Target, a bacterial transcriptional regulator of the ArsR family: MDAQHDNDFYREGAAKAAQWLRALANEHRLLVLCLLLEADEMSVGELQARIALSQSALSQHLARMREEGLIAFRREAQTLYYRIEHPEVARLMATLKTLFCPDKPPEETA

Starting design, a 77-residue minibinder: SEWKRKLRAKIKRLQELANQFDAAAEADERKIESMKGDGREVQESKSSLQELADAARGFAEFLRDNKADAEEELAAA

A model of the two together, with the target as the first chain:
């Protein structure tokens, strides 16, 4: 990395990275990102089947994560499908994967 | 047992990663100290980089809270 790229990162990207890092300090949000990293896209119903949260708690996390730029969605009929919005977020999750992402999906035992 | 072994491994990795985020924050702060000039662009860059350093330290604390929870779980067994 040359000095010019480092300076551009620090001026323009560091604040965004800080925002993402603050938003990621939550076990449930990390689990959502784990599932999206594995599956590419998931609906709210698919996420809820695999995360032990009430529907309202999950929706609050998804709304906050979308506001912070971690995830986006596309609409298909009456269903929203969420995905990780930026490859930089996906790369950070790859680093965290072994700590917060289960080896087996938890839905199997629900 | 296997769950205790997994819990110990998790504790170790949480400590390692928390240390890495603290080290990244320290590196960012050393970068700020090395930046010369007082123009608007330099000040904005220092501010953004300090914000990132603070966020990294906050994430390290989150990791340490998770480590402490895991340690309590291990000790209760």
């Amino acid at each position: 990395m040359d000095a010019q790229h480092d300076n551009d990162f620090y001026r323009e990207g560091a604040a965004k990275a800080a925002q993402w890092l603050r938003a990621l300090a939550n076990e449930h949000r990390l689990l959502v990102l784990c599932l999206l990293l594995e599956a590419d896209e998931m609906s709210v119903g698919e996420l809820q089947a695999r995360i032990a949260l009430s529907q309202s708690a999950l929706s609050q996390h998804l709304a906050r994560m979308r506001e912070e730029g971690l995830i986006a969605f596309r609409r298909e009929a009456q269903t929203l499908y969420y995905r990780i919005e930026h490859p930089e977020v996906a790369r950070l999750m790859a680093t965290l994967k072994t700590l917060f992402c289960p080896d087996k999906p938890p839905e199997e035992t629900a | 047992s296997e769950w205790k072994r997994k819990l110990r491994a998790k504790i170790k990795r949480l400590q390692e990663l928390a240390n890495q985020f603290d080290a990244a924050a320290e590196a960012d702060e050393r970068k700020i100290e090395s930046m010369k000039g007082d123009g608007r662009e330099v000040q904005e860059s220092k501010s953004s980089l300090q914000e990132l350093a603070d966020a990294a330290r906050g994430f390290a604390e989150f990791l340490r809270d998770n480590k402490a929870d895991a340690e309590e779980e291990l000790a209760a067994a």

The site is largely helical and nonpolar. It includes the target's alanine-rich stretch from Tyr10 to Leu30, along with Leu96, Leu99 and Phe100. The binder meets it with two helices, chiefly the second. Every structure and outcome here comes from computational prediction, with no binding measured.

What do Phe59→Tyr and Asn66→Leu do to the starting design? Binder Phe59 rests against the target's Leu21, Leu24, Ala25 and Leu96, and Asn66 against its Phe100.

Result: A large predicted loss, with no reliable placement of the binder. Tyrosine may bury a hydroxyl among nonpolar side chains, though Leu66 could also contribute.

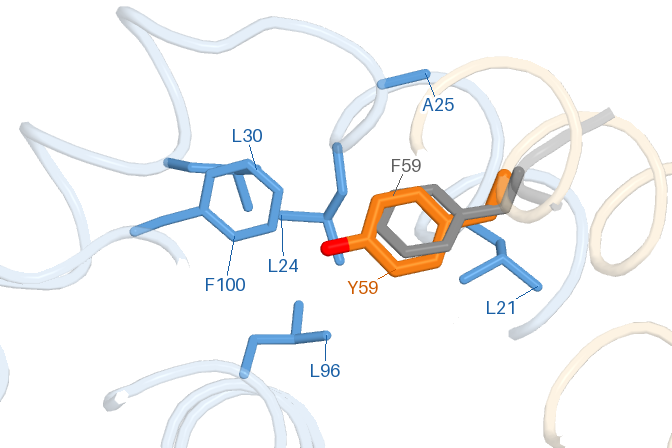
Phe59→Tyr overlaid on the starting pose near target Leu21, Leu24 and Leu96, with the old side chain gray, the new orange and target residues blue. In every panel, a dashed line is a polar contact in that particular model; a bond that most other predictions lack is treated as absent in the text.

How does the binder fare with Arg13→Phe, Glu41→Tyr and Phe59→Met? Arg13 lies on target Leu99, Glu41 grazes target Arg11, and Phe59 occupies the leucine-rich patch.

Result: The design is far inferior by the score, and its pose is uncertain. Methionine is nonpolar but flexible, and may fill the patch less well than a ring.

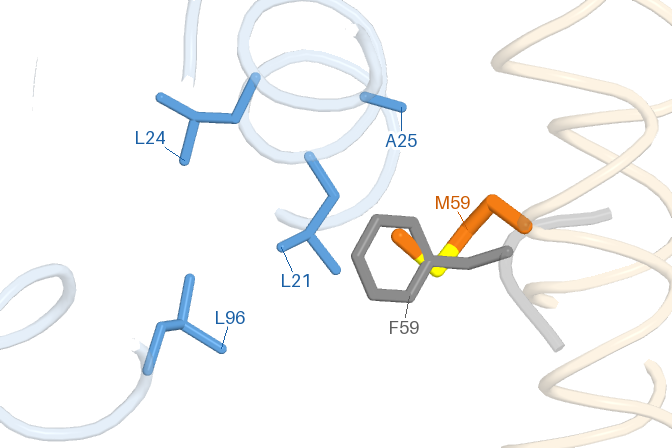
Phe59→Met with target Leu21, Leu24, Ala25 and Leu96.

What follows from Arg13→Gln, Leu14→Phe and Ser48→Ala? Binder Arg13 and Leu14 both contact target Leu99, while Ser48 hydrogen-bonds to the backbone of target Arg11.

Result: A predicted gain, and this becomes the working design. Gln13 stays on target Leu99, Phe14 reaches both Leu99 and Phe100, and Ala48 packs against Arg11. Binder Lys31 also gains a hydrogen bond to target Tyr10. The larger ring may cover more nonpolar surface, and alanine suits a helix, but no mutation can be credited alone.

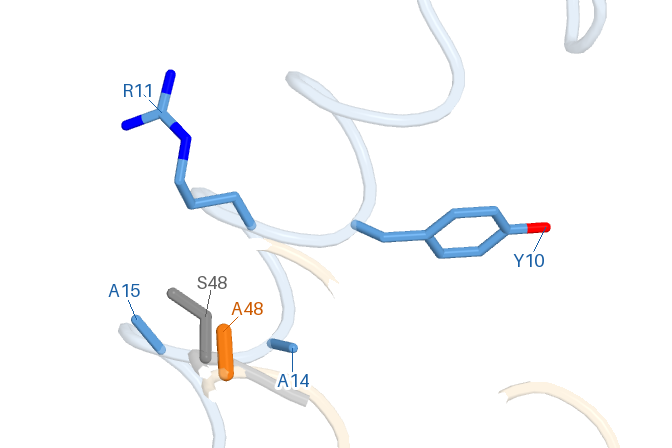
Ser48→Ala with target Tyr10, Arg11, Ala14 and Ala15.

What is the effect of Val42→Ser, Ser45→Asn and Leu52→Tyr? Binder Val42 brushes target Asn7, Ser45 hydrogen-bonds to that residue's backbone, and Leu52 sits on target Ala14, Ala17 and Ala18.

Result: The set is predicted to be very harmful, leaving no dependable pose. Alanines offer a shallow surface close to the backbone, which may fit leucine better than a bulky tyrosine.

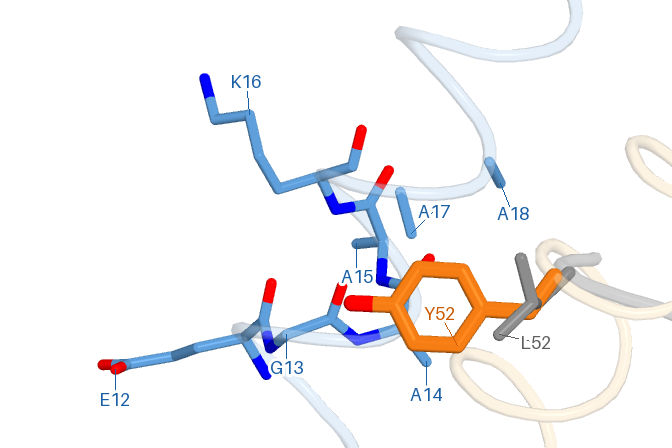
Leu52→Tyr overlaid on the working pose near target Ala14, Ala17 and Ala18.

How do Phe21→Leu, Val42→Ser and Asn66→Ser compare with the working design? Binder Phe21 meets target Leu21, Val42 is at the edge of target Asn7, and Asn66 leans on target Phe100.

Result: They are much inferior by the score. Binder Leu21 and Ser42 make no consistent contact, and Ser66 only skims target Phe100. The smaller side chains probably fall short of their partners.

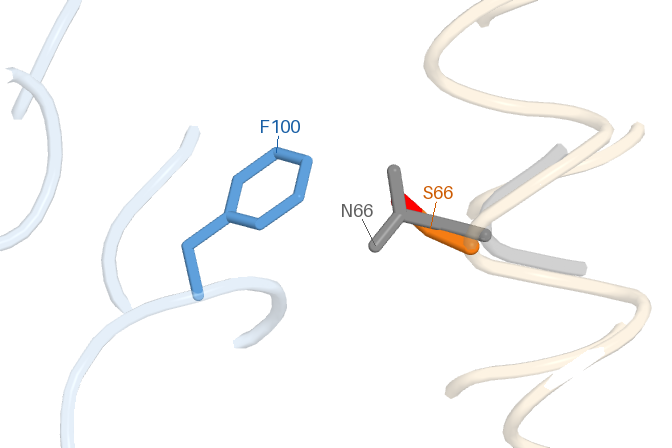
Asn66→Ser with target Phe100.

What happens with Lys31→Asp and Glu51→His? Binder Lys31 packs against and hydrogen-bonds to target Tyr10, while Glu51 lightly touches target Ala18 and Arg22.

Result: The predicted loss is large, and the binder cannot be placed with confidence. Aspartate may be too short to reach the tyrosine, and histidine gives up a negative charge beside the arginine.

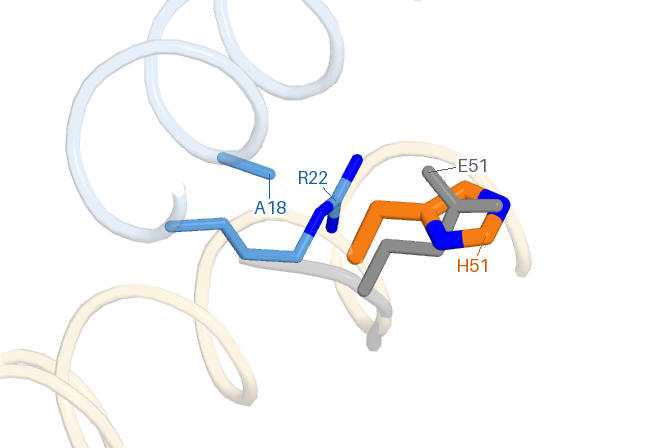
Glu51→His overlaid on the working pose near target Ala18 and Arg22.

What comes of Glu41→Gln and Phe59→Arg? Binder Glu41 makes glancing contact with target Asn7, and Phe59 lies among the target's leucines.

Result: The pair is predicted to be strongly harmful, with no clear binding arrangement. Burying arginine's charge in a nonpolar patch seems a likelier cause than the mild change at the rim.

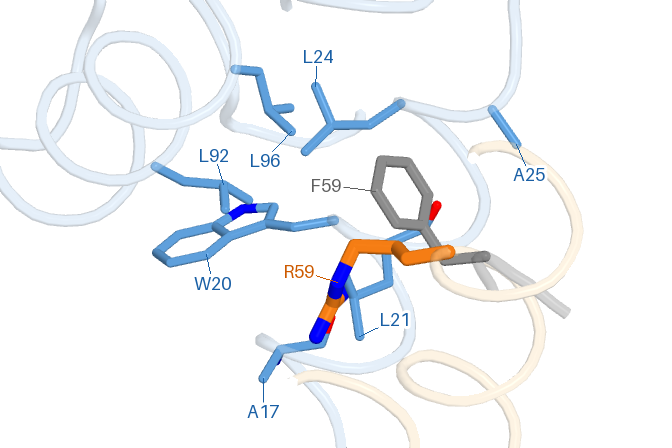
Phe59→Arg overlaid on the working pose near target Leu21, Leu24 and Leu96.

How do Leu17→Glu and Ser45→Met affect the interface? Binder Leu17 just reaches target Leu96 and Leu99, and Ser45 hydrogen-bonds to the backbone of target Asn7.

Result: This design is superior by the score and becomes the working design, keeping the earlier Gln13, Phe14 and Ala48. Glu17 packs against target Leu99, and Met45 against target Tyr10 and Arg11. Binder Glu51 now packs on target Ala18 and forms a salt bridge with Arg22. In exchange, binder Lys31 stops packing on target Tyr10, and Glu44 loses its packing and salt bridge with target Arg11. Methionine's long, flexible chain may suit the tyrosine ring and the arginine's carbon stem, although its effect cannot be separated from that of Glu17.

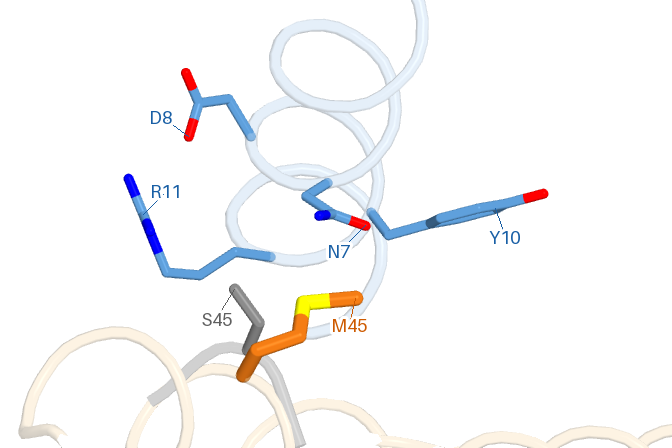
Ser45→Met with target Asn7, Asp8, Tyr10 and Arg11.

What do Glu41→Ser, Phe59→Lys and Leu63→Phe bring? Binder Glu41 now forms a salt bridge with target Arg11, close to the like-charged Asp8. Phe59 covers the leucine-rich patch, and Leu63 contacts target Phe100.

Result: A large predicted loss, with the pose unresolved. Serine cannot keep the salt bridge, and lysine, like arginine, brings charge to a surface that seems to prefer a nonpolar ring.

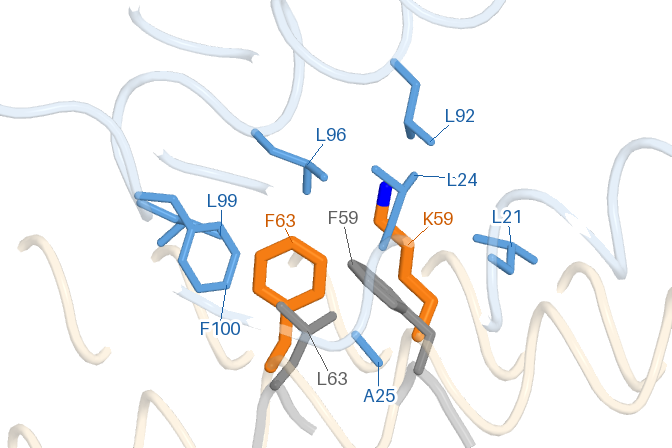
Phe59→Lys and Leu63→Phe overlaid on the working pose near target Leu21, Leu96 and Phe100.

Where do Phe14→Tyr, Met45→Asn and Leu52→Asp lead? Binder Phe14 lies on target Leu99 and Phe100, Met45 on Tyr10 and Arg11, and Leu52 on the target's alanines.

Result: The design is far inferior by the score and has no trustworthy pose. All three mutations add polarity where side chains pack, and aspartate would probably find nothing among the alanines to offset its charge.

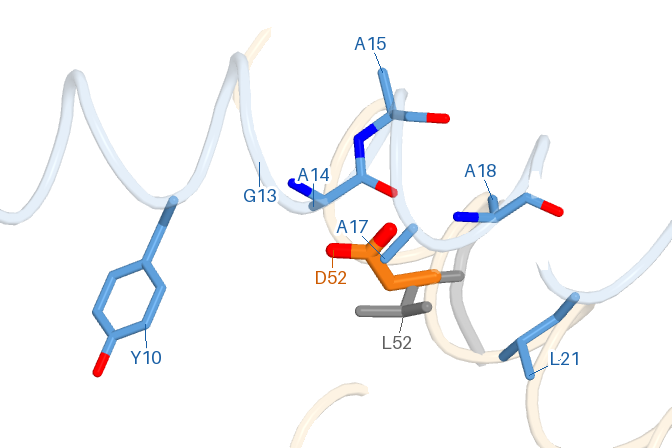
Leu52→Asp overlaid on the working pose near target Ala14, Ala17 and Ala18.

What changes with Lys6→Phe and Phe62→Gln? Binder Lys6 has only fleeting contact with target Asp103, whereas Phe62 nestles against target Ala25, Asn26, Glu27, Leu30 and Phe100.

Result: These are predicted to be very harmful, and the binder's position becomes doubtful. Glutamine probably cannot replace the broad, flat face of the ring.

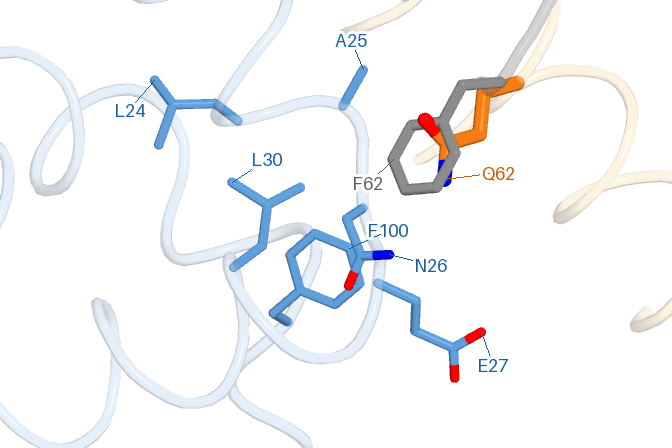
Phe62→Gln with target Ala25, Asn26, Glu27, Leu30 and Phe100.

How does the complex respond to Phe14→Tyr, Glu41→Gly and Met45→Arg? Binder Phe14 contacts target Leu99 and Phe100, Glu41 pairs with target Arg11, and Met45 spans that arginine and Tyr10.

Result: The predicted loss is large, and no convincing pose emerges. Glycine removes the salt bridge and may loosen the helix, while Arg45 would set a positive charge beside the target's own.

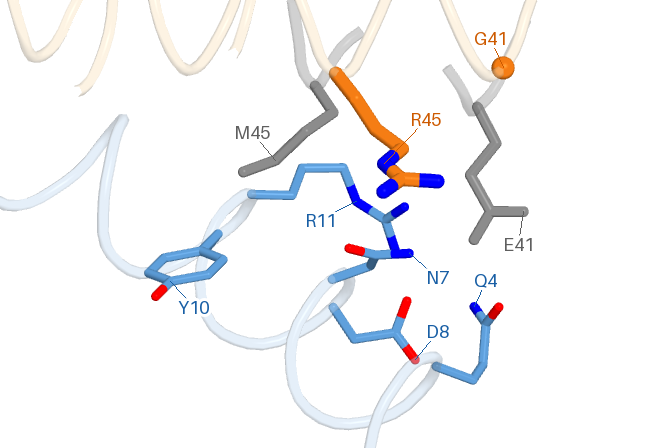
Met45→Arg and Glu41→Gly overlaid on the working pose near target Asp8, Tyr10 and Arg11.

What is the outcome of Met45→Phe, Leu52→Val and Ala55→Ser? Binder Met45 rests on target Tyr10 and Arg11, Leu52 on the alanines, and Ala55 on target Ala18 and Leu21.

Result: By the score the design is much inferior, with no settled placement. Valine has less reach than leucine, serine adds a hydroxyl at close quarters, and phenylalanine lacks methionine's flexibility. Any of these could spoil the fit.

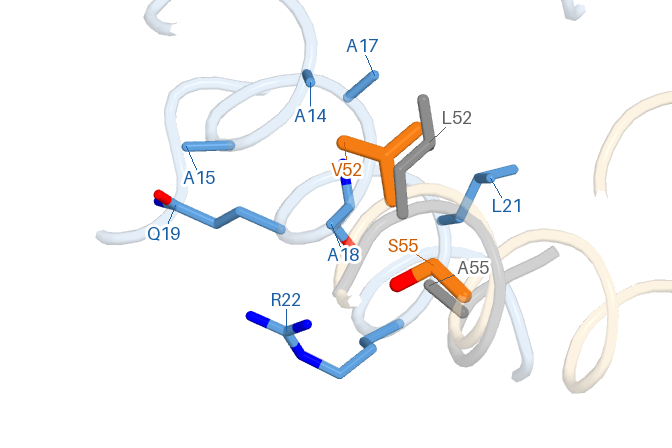
Leu52→Val and Ala55→Ser overlaid on the working pose near target Ala14, Ala17, Ala18 and Leu21.

What about Glu17→Arg, Phe21→Tyr and Phe62→Trp? Binder Glu17 contacts target Leu99, Phe21 contacts target Leu21, and Phe62 sits between target Ala25, Leu30 and Phe100.

Result: The combination is predicted to be strongly harmful, without a reliable pose. Both rings stay aromatic, but their added bulk and polar groups may not fit. The contacts do not show whether the charge reversal matters.

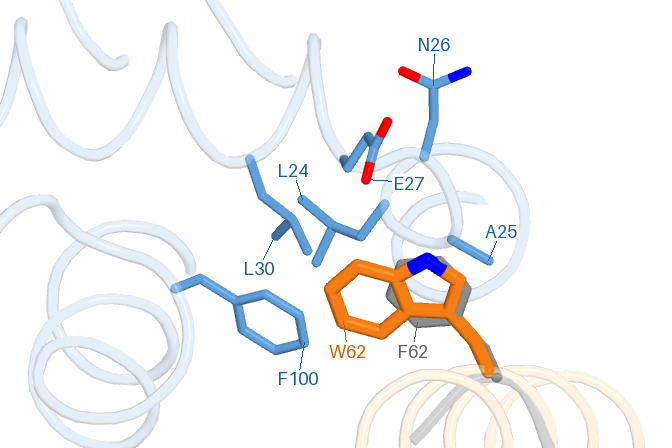
Phe62→Trp overlaid on the working pose near target Ala25, Leu30 and Phe100.

How do Lys6→His and Phe14→Thr turn out? Binder Lys6 grazes target Asp103, and Phe14 covers target Leu99 and Phe100.

Result: A large predicted loss. His6 has no lasting contact, while Thr14 loses target Phe100 and scarcely reaches Leu99. A short, polar side chain probably leaves this nonpolar surface uncovered.

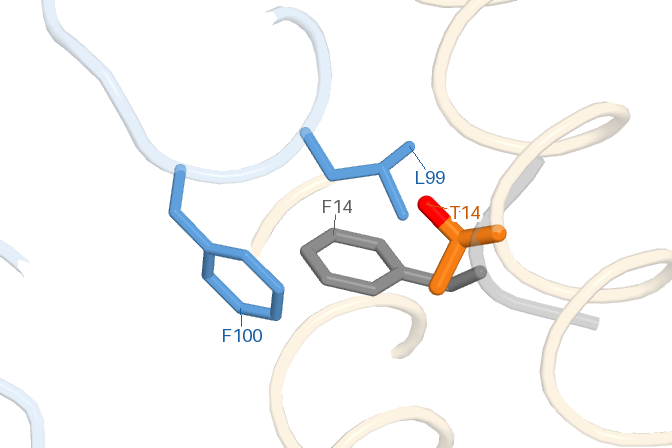
Phe14→Thr with target Leu99 and Phe100.

What do Glu41→Ala, Glu51→Ala and Phe62→Tyr do together? Binder Glu41 and Glu51 form salt bridges with target Arg11 and Arg22, respectively, and Phe62 packs beside target Leu30 and Phe100.

Result: The design is far inferior by the score, and its pose is uncertain. Alanines cannot make the salt bridges, and the added hydroxyl may be hard to accommodate.

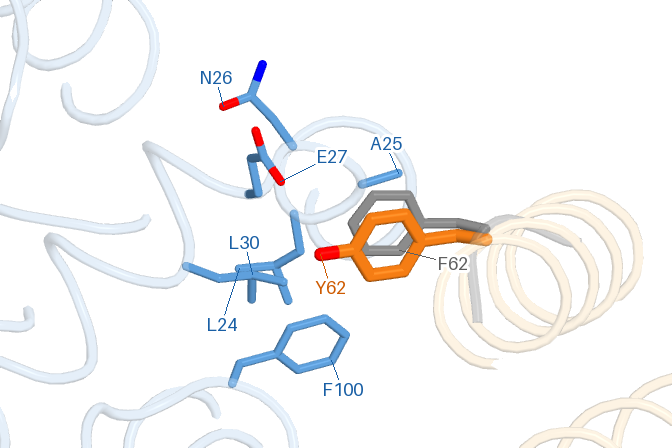
Phe62→Tyr overlaid on the working pose near target Ala25, Leu30 and Phe100.

The best design overall carries Arg13→Gln, Leu14→Phe, Leu17→Glu, Ser45→Met and Ser48→Ala. It is far superior to the start by the score, and its interface is predicted with confidence, including a hydrogen bond from binder Gln13 to target Thr98.

Final design: SEWKRKLRAKIKQFQEEANQFDAAAEADERKIESMKGDGREVQEMKSALQELADAARGFAEFLRDNKADAEEELAAA

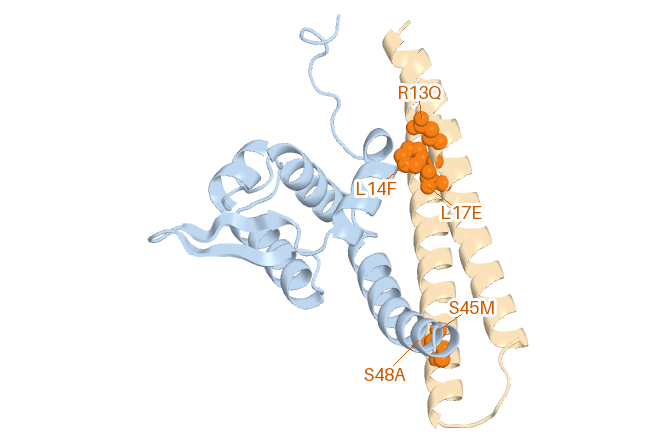
The whole final complex, with the target pale blue, the binder pale orange and side chains that differ from the start as orange spheres.

Against this target, the predictions favor a closely fitted nonpolar core, though every design combines mutations and so each position's role is inferred. On the binder's second helix, Phe59 covers the target's leucines, and Phe62, Leu63 and Asn66 gather around target Phe100. Leu52 and the small Ala55 fit the alanine-rich surface, and flexible Met45 lies across target Tyr10 and Arg11. On the first helix, Phe14 covers target Leu99 and Phe100, and Phe21 reaches target Leu21.

Polar side chains are favored at the rim, where binder Gln13 and Glu17 meet target Leu99, and Glu41 and Glu51 pair with the target's arginines. The predictions argue against putting charges or hydroxyls into the core, shortening its side chains, or removing those salt bridges. Even close substitutes for binder Leu52, Phe59 and Phe62 appear only in designs with large predicted losses.